Student: The target is the small subunit of a glycerol dehydratase reactivation factor from Fusobacteriaceae.

Target sequence: MDNRPNITLFCSDNIDREYINEILWGIEEEEIPYLLKIVPSKEVVKENYVSGTLEIGIGVLENGDALLTTRKYDKEYIQKANIFVEKNKLRDLGSNGARLVKGLPLR

Starting nanobody sequence: QVQLQESGGGLVQAGGSLRLSCAASGRTSSIAAMGWFRKAPGKEREFVAAIIYAGGRIYYADSVKGRFAFSRDNAKNTVYLQMNSLKPEDTAVYYCVASREVLWPEIKKDDFDYWGQGTQVTVSS

A model of the two together, with the target as the first chain:
Amino acid sequence: MDNRPNITLFCSDNIDREYINEILWGIEEEEIPYLLKIVPSKEVVKENYVSGTLEIGIGVLENGDALLTTRKYDKEYIQKANIFVEKNKLRDLGSNGARLVKGLPLR
Amino acid sequence: QVQLQESGGGLVQAGGSLRLSCAASGRTSSIAAMGWFRKAPGKEREFVAAIIYAGGRIYYADSVKGRFAFSRDNAKNTVYLQMNSLKPEDTAVYYCVASREVLWPEIKKDDFDYWGQGTQVTVSS
């Protein structure tokens, strides 16, 4: 088990990668390591990005929805922001992923 | 699924410059990072430079900082390595590399799944 990151982010491979910059910068500001995977769109499902030992994850779907969740959360996501039309919320979504790792209040 | 093709290598006198190019083809939308490694005879492969596409951070080996400049053309999924002030110790086969995964903040040699065939750079005295 070489689980080194605290957050896993799966991004659909039909998303231009610069649309997720603010999400990643939000995580980086909180100084939490992450694993980013670019995967086929059908693989961006909660069962994949919060499976096994992955407790906190972000999925960026082909429709642009970025979903923050935890493995044990009983709904699909804790927080959602669309990368195309809600750009101003992306930094906080990333930061909140990291703050979940640290046990801090969400923004 | 990703193919990498290097070009731009050659023979140059010390102090000279070369520009390497690497074009990615195939499933290029899945690329999360690209970069360059080099191998000199009798030495292990050495990290030179890399970019994480998301976030845009560029990393350089200490031995090339200030002399080499990494850039990319997003429209073409092509990366470039501008090599200035070349020294005989820069002589090596230069390999383009790519990965579909990124571990932040550390980028390691073993993180790259795709390797080009390499292009020779020879720096004469």

Tutor: Every structure here, and every gain, loss or neutral effect, is a computational estimate rather than a measurement.

Student: Numbering each chain sequentially, what happens with R100->W and L103->F in the binder's CDR3?

Tutor: The pair is predicted to leave binding about the same. W100 keeps the backbone hydrogen bond to target I38 and adds packing against target K37 and V39. F103 reaches target P5 as well as L35. The extra contact brings no clear benefit, so the starting design remains the parent sequence.

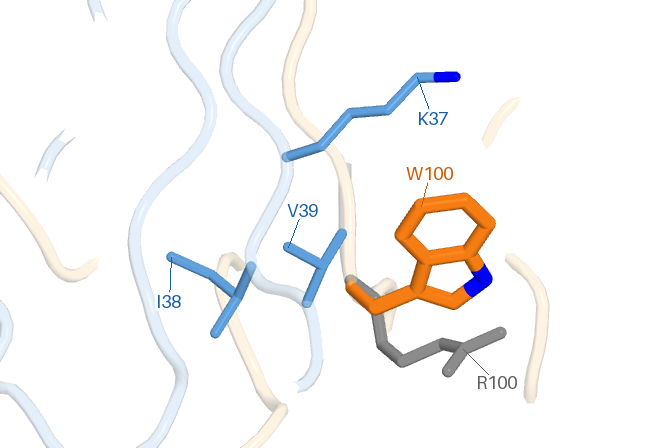
R100->W beside target K37, I38 and V39, with the old side chain in gray, the new one in orange and target residues in blue. Throughout, dashed lines are the polar contacts of just the one model drawn; the description keeps to bonds found in a majority of the models.

Student: What about A32->Q in CDR1 with L103->T?

Tutor: That gives a large predicted loss. In the parent sequence, A32 rests against target I38 and L103 against target L35. The variant cannot be placed on the target with confidence, so neither mutation can be singled out, and both are dropped.

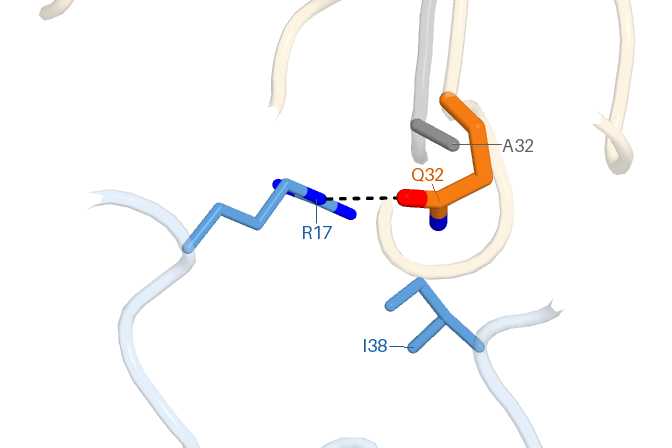
A32->Q with target R17 and I38.

Student: And Y53->I in CDR2?

Tutor: It is predicted to improve binding. Isoleucine packs against target R17, as tyrosine does, and binder G55 gains a backbone hydrogen bond to target W25. The smaller side chain may let the loop settle better against the target helix bearing those residues. This variant becomes the parent sequence.

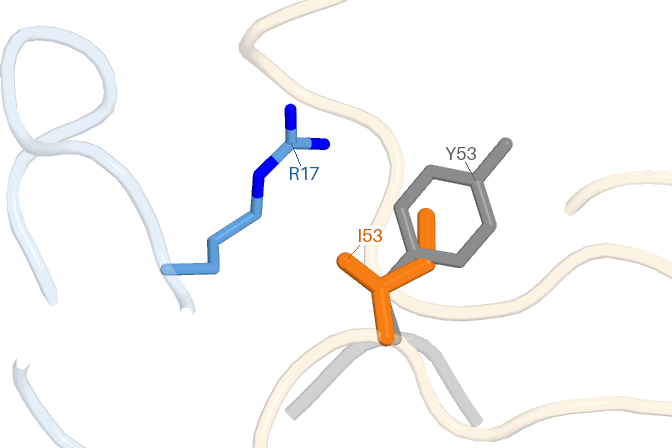
Y53->I with target R17.

Student: How does A32->L fare?

Tutor: The calculation disfavors it. Alanine only grazes target I38, whereas leucine presses against target R17, L36, K37 and I38. However, binder A54 loses its packing on target R17 and I20, and binder G55 its hydrogen bond to target N21. The added bulk seems to lever CDR2 off the helix, so alanine stays.

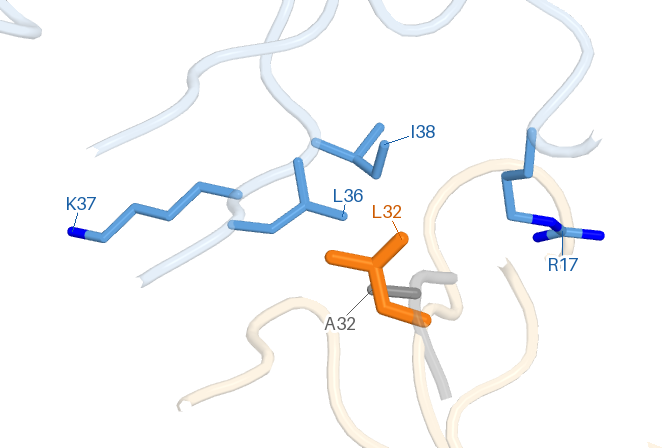
A32->L with target R17, L36, K37 and I38.

Student: What does A32->S do alongside V102->P in CDR3?

Tutor: They are predicted to impair binding severely, and no reliable bound arrangement emerges. Binder V102 normally makes a main-chain hydrogen bond with L36 in a target strand. Proline lacks an amide hydrogen and restricts the backbone, so it could disrupt that pairing, though the serine may contribute too. Neither is kept.

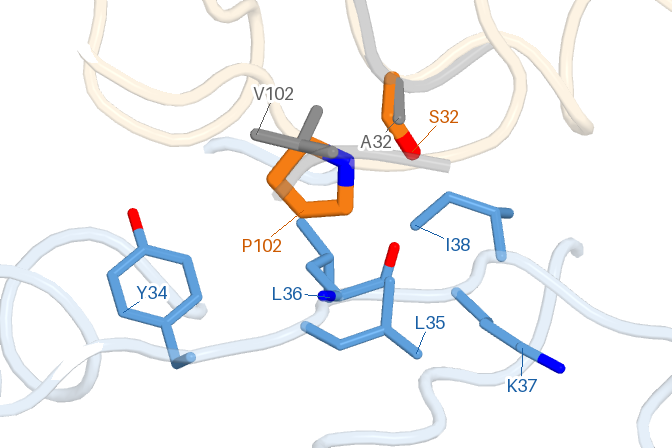
V102->P and A32->S laid onto the parent sequence's pose, with target Y34, L35, L36, K37 and I38.

Student: Suppose A32->S comes with A54->S in CDR2?

Tutor: The predicted loss is large. S32 makes only glancing contacts. S54 still packs on target R17 and gains a backbone hydrogen bond to target N21, but gives up target I20. Backbone hydrogen bonds also vanish from binder T28 to target R17, binder G55 to target N21, and binder R100 to target I38. Hydroxyls may fit poorly in these snug, partly nonpolar sites, but the two effects cannot be separated. Both alanines stay.

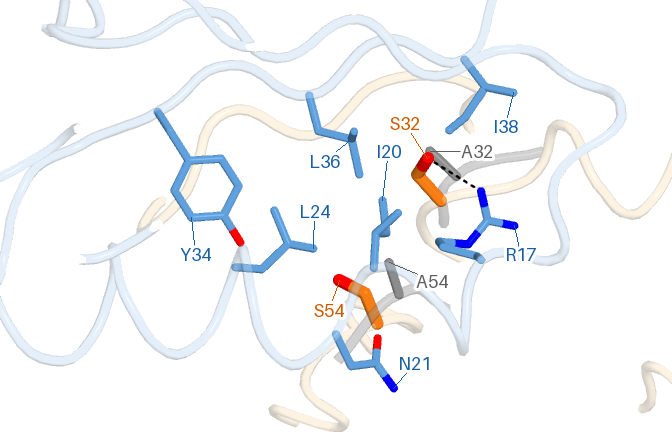
A54->S and A32->S with target R17, I20, N21, L24, Y34, L36 and I38.

Student: What about L103->R and E106->S, both in CDR3?

Tutor: Together they give a predicted gain. R103 keeps the packing on target L35 but loses target P5. S106 gives up the glutamate's hydrogen bond to target N3 and has no lasting contact. These contacts don't explain the gain. The more positive charge might suit an acidic target, but that is a guess. Both enter the parent sequence.

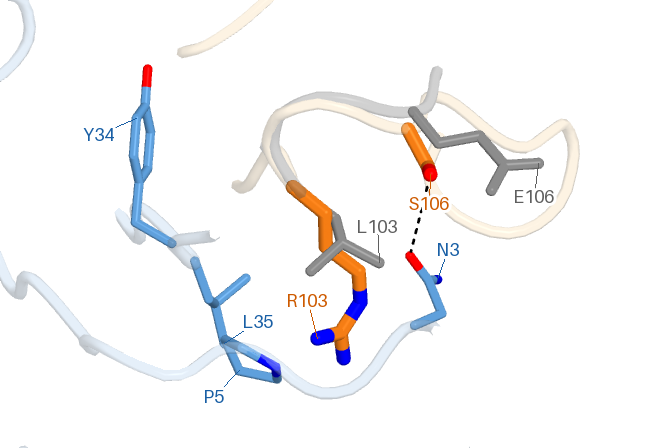
L103->R and E106->S with target N3, P5, Y34 and L35.

Student: And their CDR3 neighbors, W104->T and P105->L?

Tutor: This pair is favored by the calculation. Tryptophan spreads over target E28, E31, I32, P33 and Y34. Threonine concentrates on Y34, packing against it, keeping the main-chain pairing and adding a side-chain hydrogen bond to its backbone. L105 retains the proline's contact with target P33 and also reaches target D2.

Elsewhere, binder A32 gains packing on target L36, binder R57 on target E28, and binder E101 forms a salt bridge with target K37. Binder S29 loses its hydrogen bond to target D13, and E101 its packing on target L35. Threonine suits extended backbones and may help CDR3 lie along the strand, although the credit belongs to the pair. Both are carried forward.

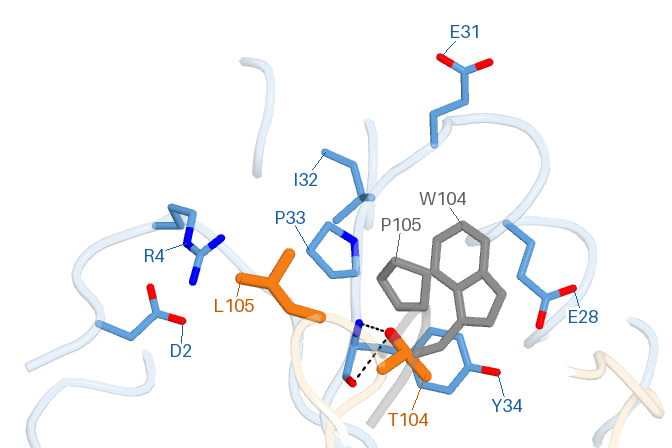
W104->T and P105->L with target D2, R4, E28, E31, I32, P33 and Y34.

Student: What does I31->V in CDR1 do?

Tutor: Predicted binding is essentially unchanged. Both residues hydrogen-bond to target R17 through their backbone, which presumably makes the missing methyl group unimportant. The parent sequence keeps isoleucine.

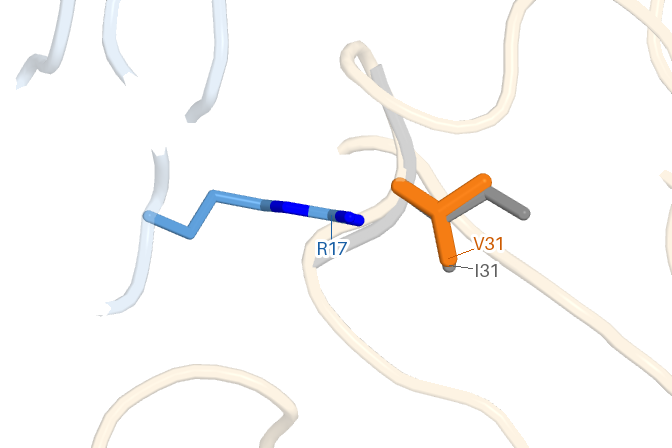
I31->V with target R17.

Student: How about R103->Y?

Tutor: The calculation is indifferent to it. Arginine now only brushes target Y34 and L35. Tyrosine packs against both and target P5, and hydrogen-bonds to the backbone of target R4. Those additions yield no net advantage, so R103 stays.

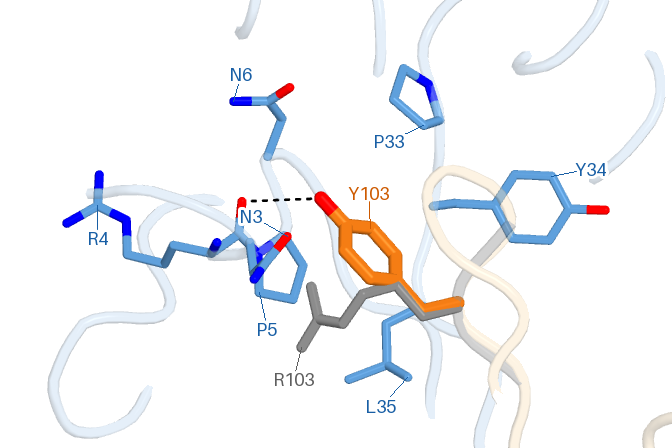
R103->Y with target N3, R4, P5, N6, P33, Y34 and L35.

Student: And I52->V in CDR2?

Tutor: It is neutral in the prediction and is not adopted. Either side chain makes only faint contact with target L24, Y34 and L36, so this small trim probably has little to disturb.

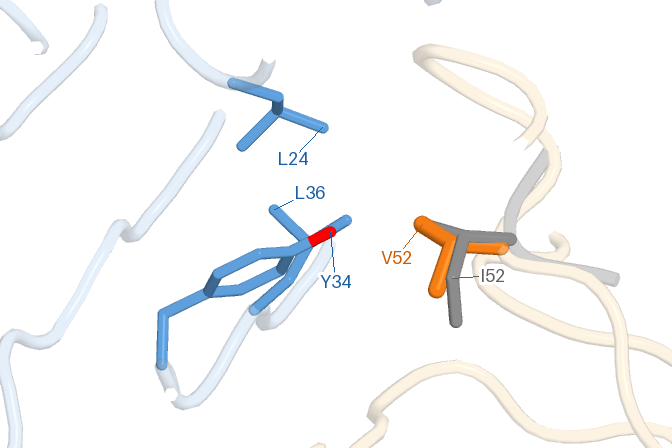
I52->V with target L24, Y34 and L36.

Student: What happens with R27->H in CDR1?

Tutor: No clear change is predicted. Arginine forms a salt bridge with target D13, which the shorter, mostly uncharged histidine scarcely reaches. That suggests the bridge contributes little, perhaps because water competes for it. R27 remains.

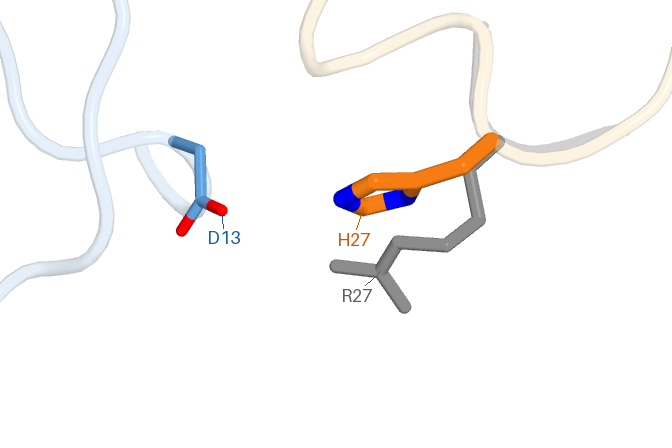
R27->H with target D13.

Student: What about S29->Y in CDR1 with E101->P in CDR3?

Tutor: They are strongly disfavored by the calculation, which finds no convincing complex. S29 lies lightly against target D13, R17 and I38, while E101 packs on target K37 and pairs with its charge. Proline removes that salt bridge and could distort the strand pairing, and tyrosine could crowd CDR1. Either might be responsible, and both are discarded.

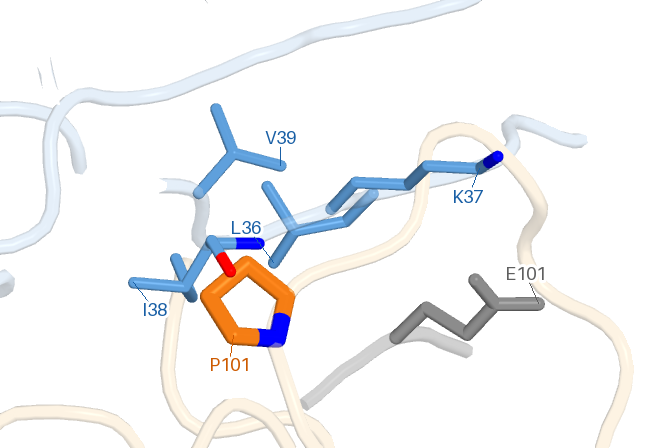
E101->P laid onto the parent sequence's pose, with target L36, K37, I38 and V39.

Student: How does R103->M compare?

Tutor: Predicted binding holds about level. Methionine packs on target P5 in place of arginine's light contacts with target Y34 and L35. With tyrosine also tolerated, a positive charge here seems unnecessary in this background. The parent sequence is unchanged.

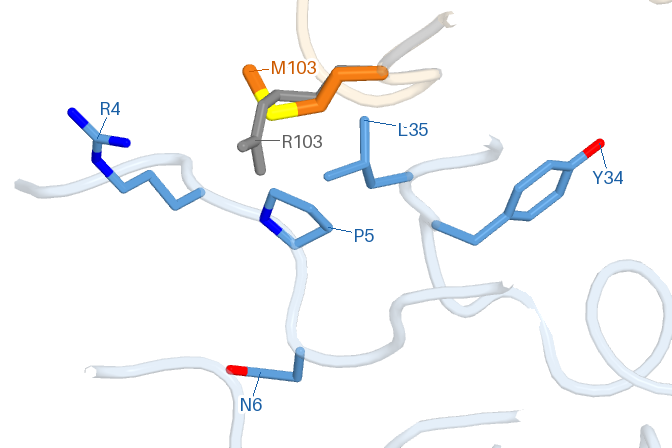
R103->M with target R4, P5, N6, Y34 and L35.

Student: And L105->G?

Tutor: There is neither a predicted gain nor a loss to speak of. Leucine's packing on target D2 and P33 disappears, and glycine makes no persistent contact. L105 is retained, but its packing appears dispensable, hinting that the earlier gain owes more to replacing the tryptophan or the proline.

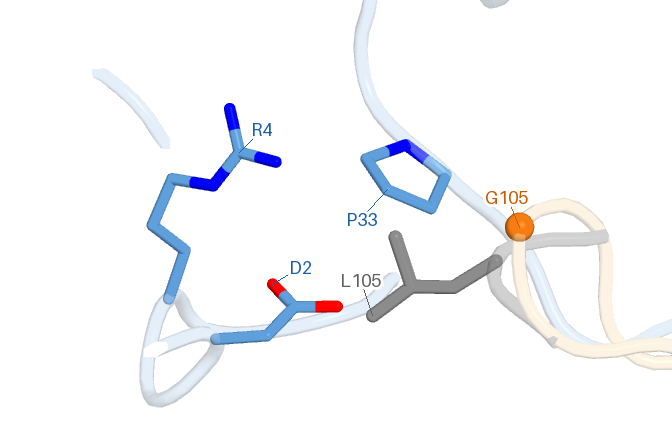
L105->G with target D2, R4 and P33.

Student: What do I31->R and E101->H do together?

Tutor: They produce a large predicted loss, with no dependable placement on the target. Binder position 31 hydrogen-bonds to target R17, so arginine would bring like charges close. Histidine at 101 removes the negative partner of target K37. Both are plausible causes, and neither mutation is kept.

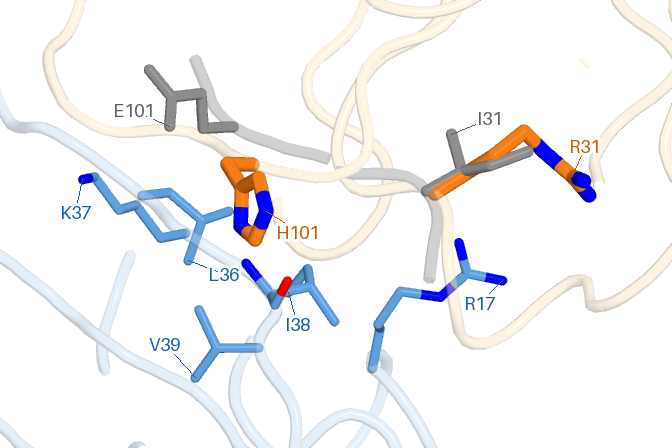
E101->H and I31->R laid onto the parent sequence's pose, with target R17, L36, K37, I38 and V39.

Student: What about A54->T?

Tutor: It is predicted to impair binding sharply. Threonine packs on target R17 and I20 just as alanine does, but binder I53 loses its packing on R17. The contacts only partly explain so large an effect. Given the serine variant too, this spot on the helix may tolerate little extra size or polarity. Alanine stays.

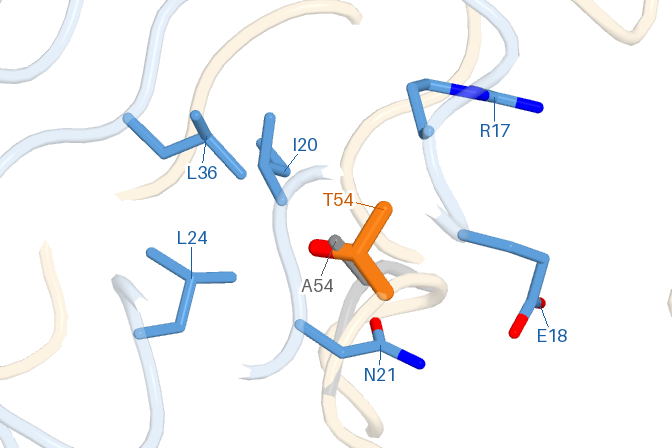
A54->T with target R17, E18, I20, N21, L24 and L36.

Student: And R57->Y in CDR2 with E101->Y?

Tutor: The calculation heavily disfavors the pair. Y57 adds target W25 to arginine's packing on target E28. Y101 packs on target L35 and K37, but cannot form the salt bridge. Aromatic packing seems a poor exchange for complementary charges, so both are dropped. Every variant replacing E101 fares badly, though each also carries another mutation.

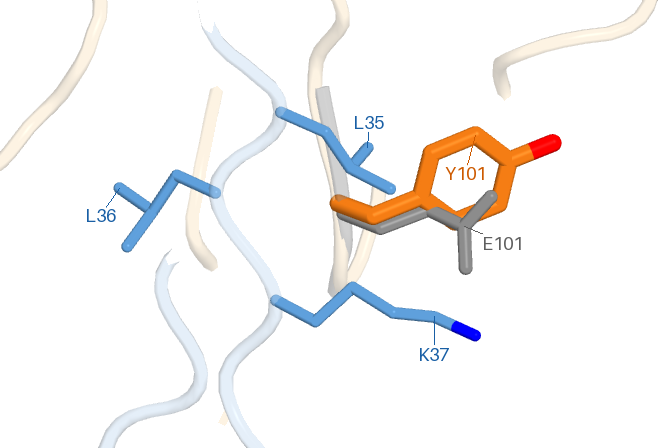
E101->Y with target L35, L36 and K37.

Student: What about G55->S in CDR2 with L105->I?

Tutor: Their combined predicted effect is neutral. S55 keeps the backbone hydrogen bond to target W25 and loses the one to N21, while packing on target L24 and hydrogen-bonding to target E28. I105 keeps target P33 and exchanges D2 for N3. Binder S29 also gains a backbone hydrogen bond to target R17. These trades appear to balance, and the parent sequence stands.

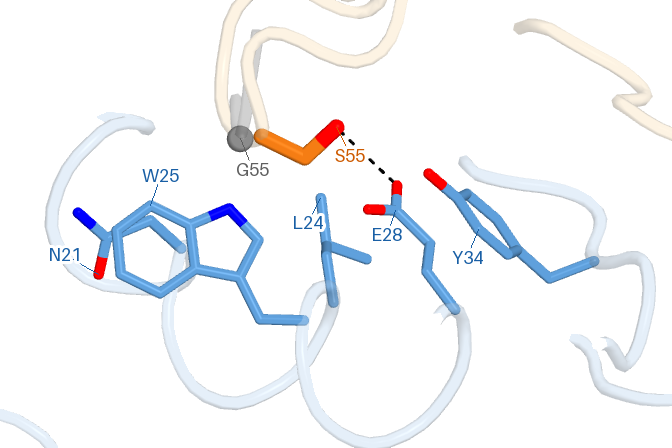
G55->S with target N21, L24, W25, E28 and Y34.

Student: Which design is best overall?

Tutor: The one carrying Y53->I, L103->R, W104->T, P105->L and E106->S. It shows a large predicted gain over the start, with a confidently modelled interface.

Final sequence: QVQLQESGGGLVQAGGSLRLSCAASGRTSSIAAMGWFRKAPGKEREFVAAIIIAGGRIYYADSVKGRFAFSRDNAKNTVYLQMNSLKPEDTAVYYCVASREVRTLSIKKDDFDYWGQGTQVTVSS

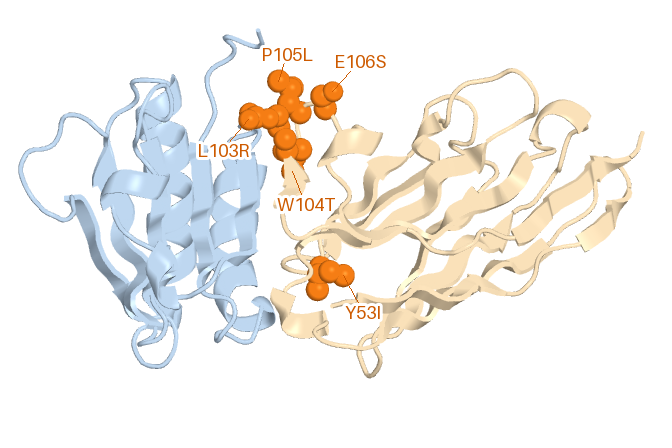
The whole final complex, with the target in pale blue, the binder in pale orange and side chains that differ from the start as orange spheres.

Student: So what does this target want from a binder?

Tutor: The predictions favor a CDR3 that runs along the target strand, with binder positions 100, 102 and 104 pairing through their backbones with target I38, L36 and Y34. They favor threonine at 104, tested only alongside L105, and appear to favor glutamate at 101, facing target K37.

On the target helix, they favor a close fit: binder T28 and I31 offering backbone hydrogen bonds to target R17, isoleucine at 53 packing on R17, alanine at 54 against R17 and I20, and a small residue at 55 near N21 and W25. Alanine is also preferred at binder position 32, against target L36 and I38, and R57 supplies a positive side chain beside target E28.

Binder positions 103 and 105 tolerate varied side chains, while 27, 31 and 52 accept the conservative swaps tried. The predictions argue against enlarging 32 or 54 and, less certainly, against proline in the paired stretch, losing the charge at 101, or adding positive charge near target R17, which already lies close to binder framework R72. Above all, they favor preserving the backbone fit over simply adding side-chain contact.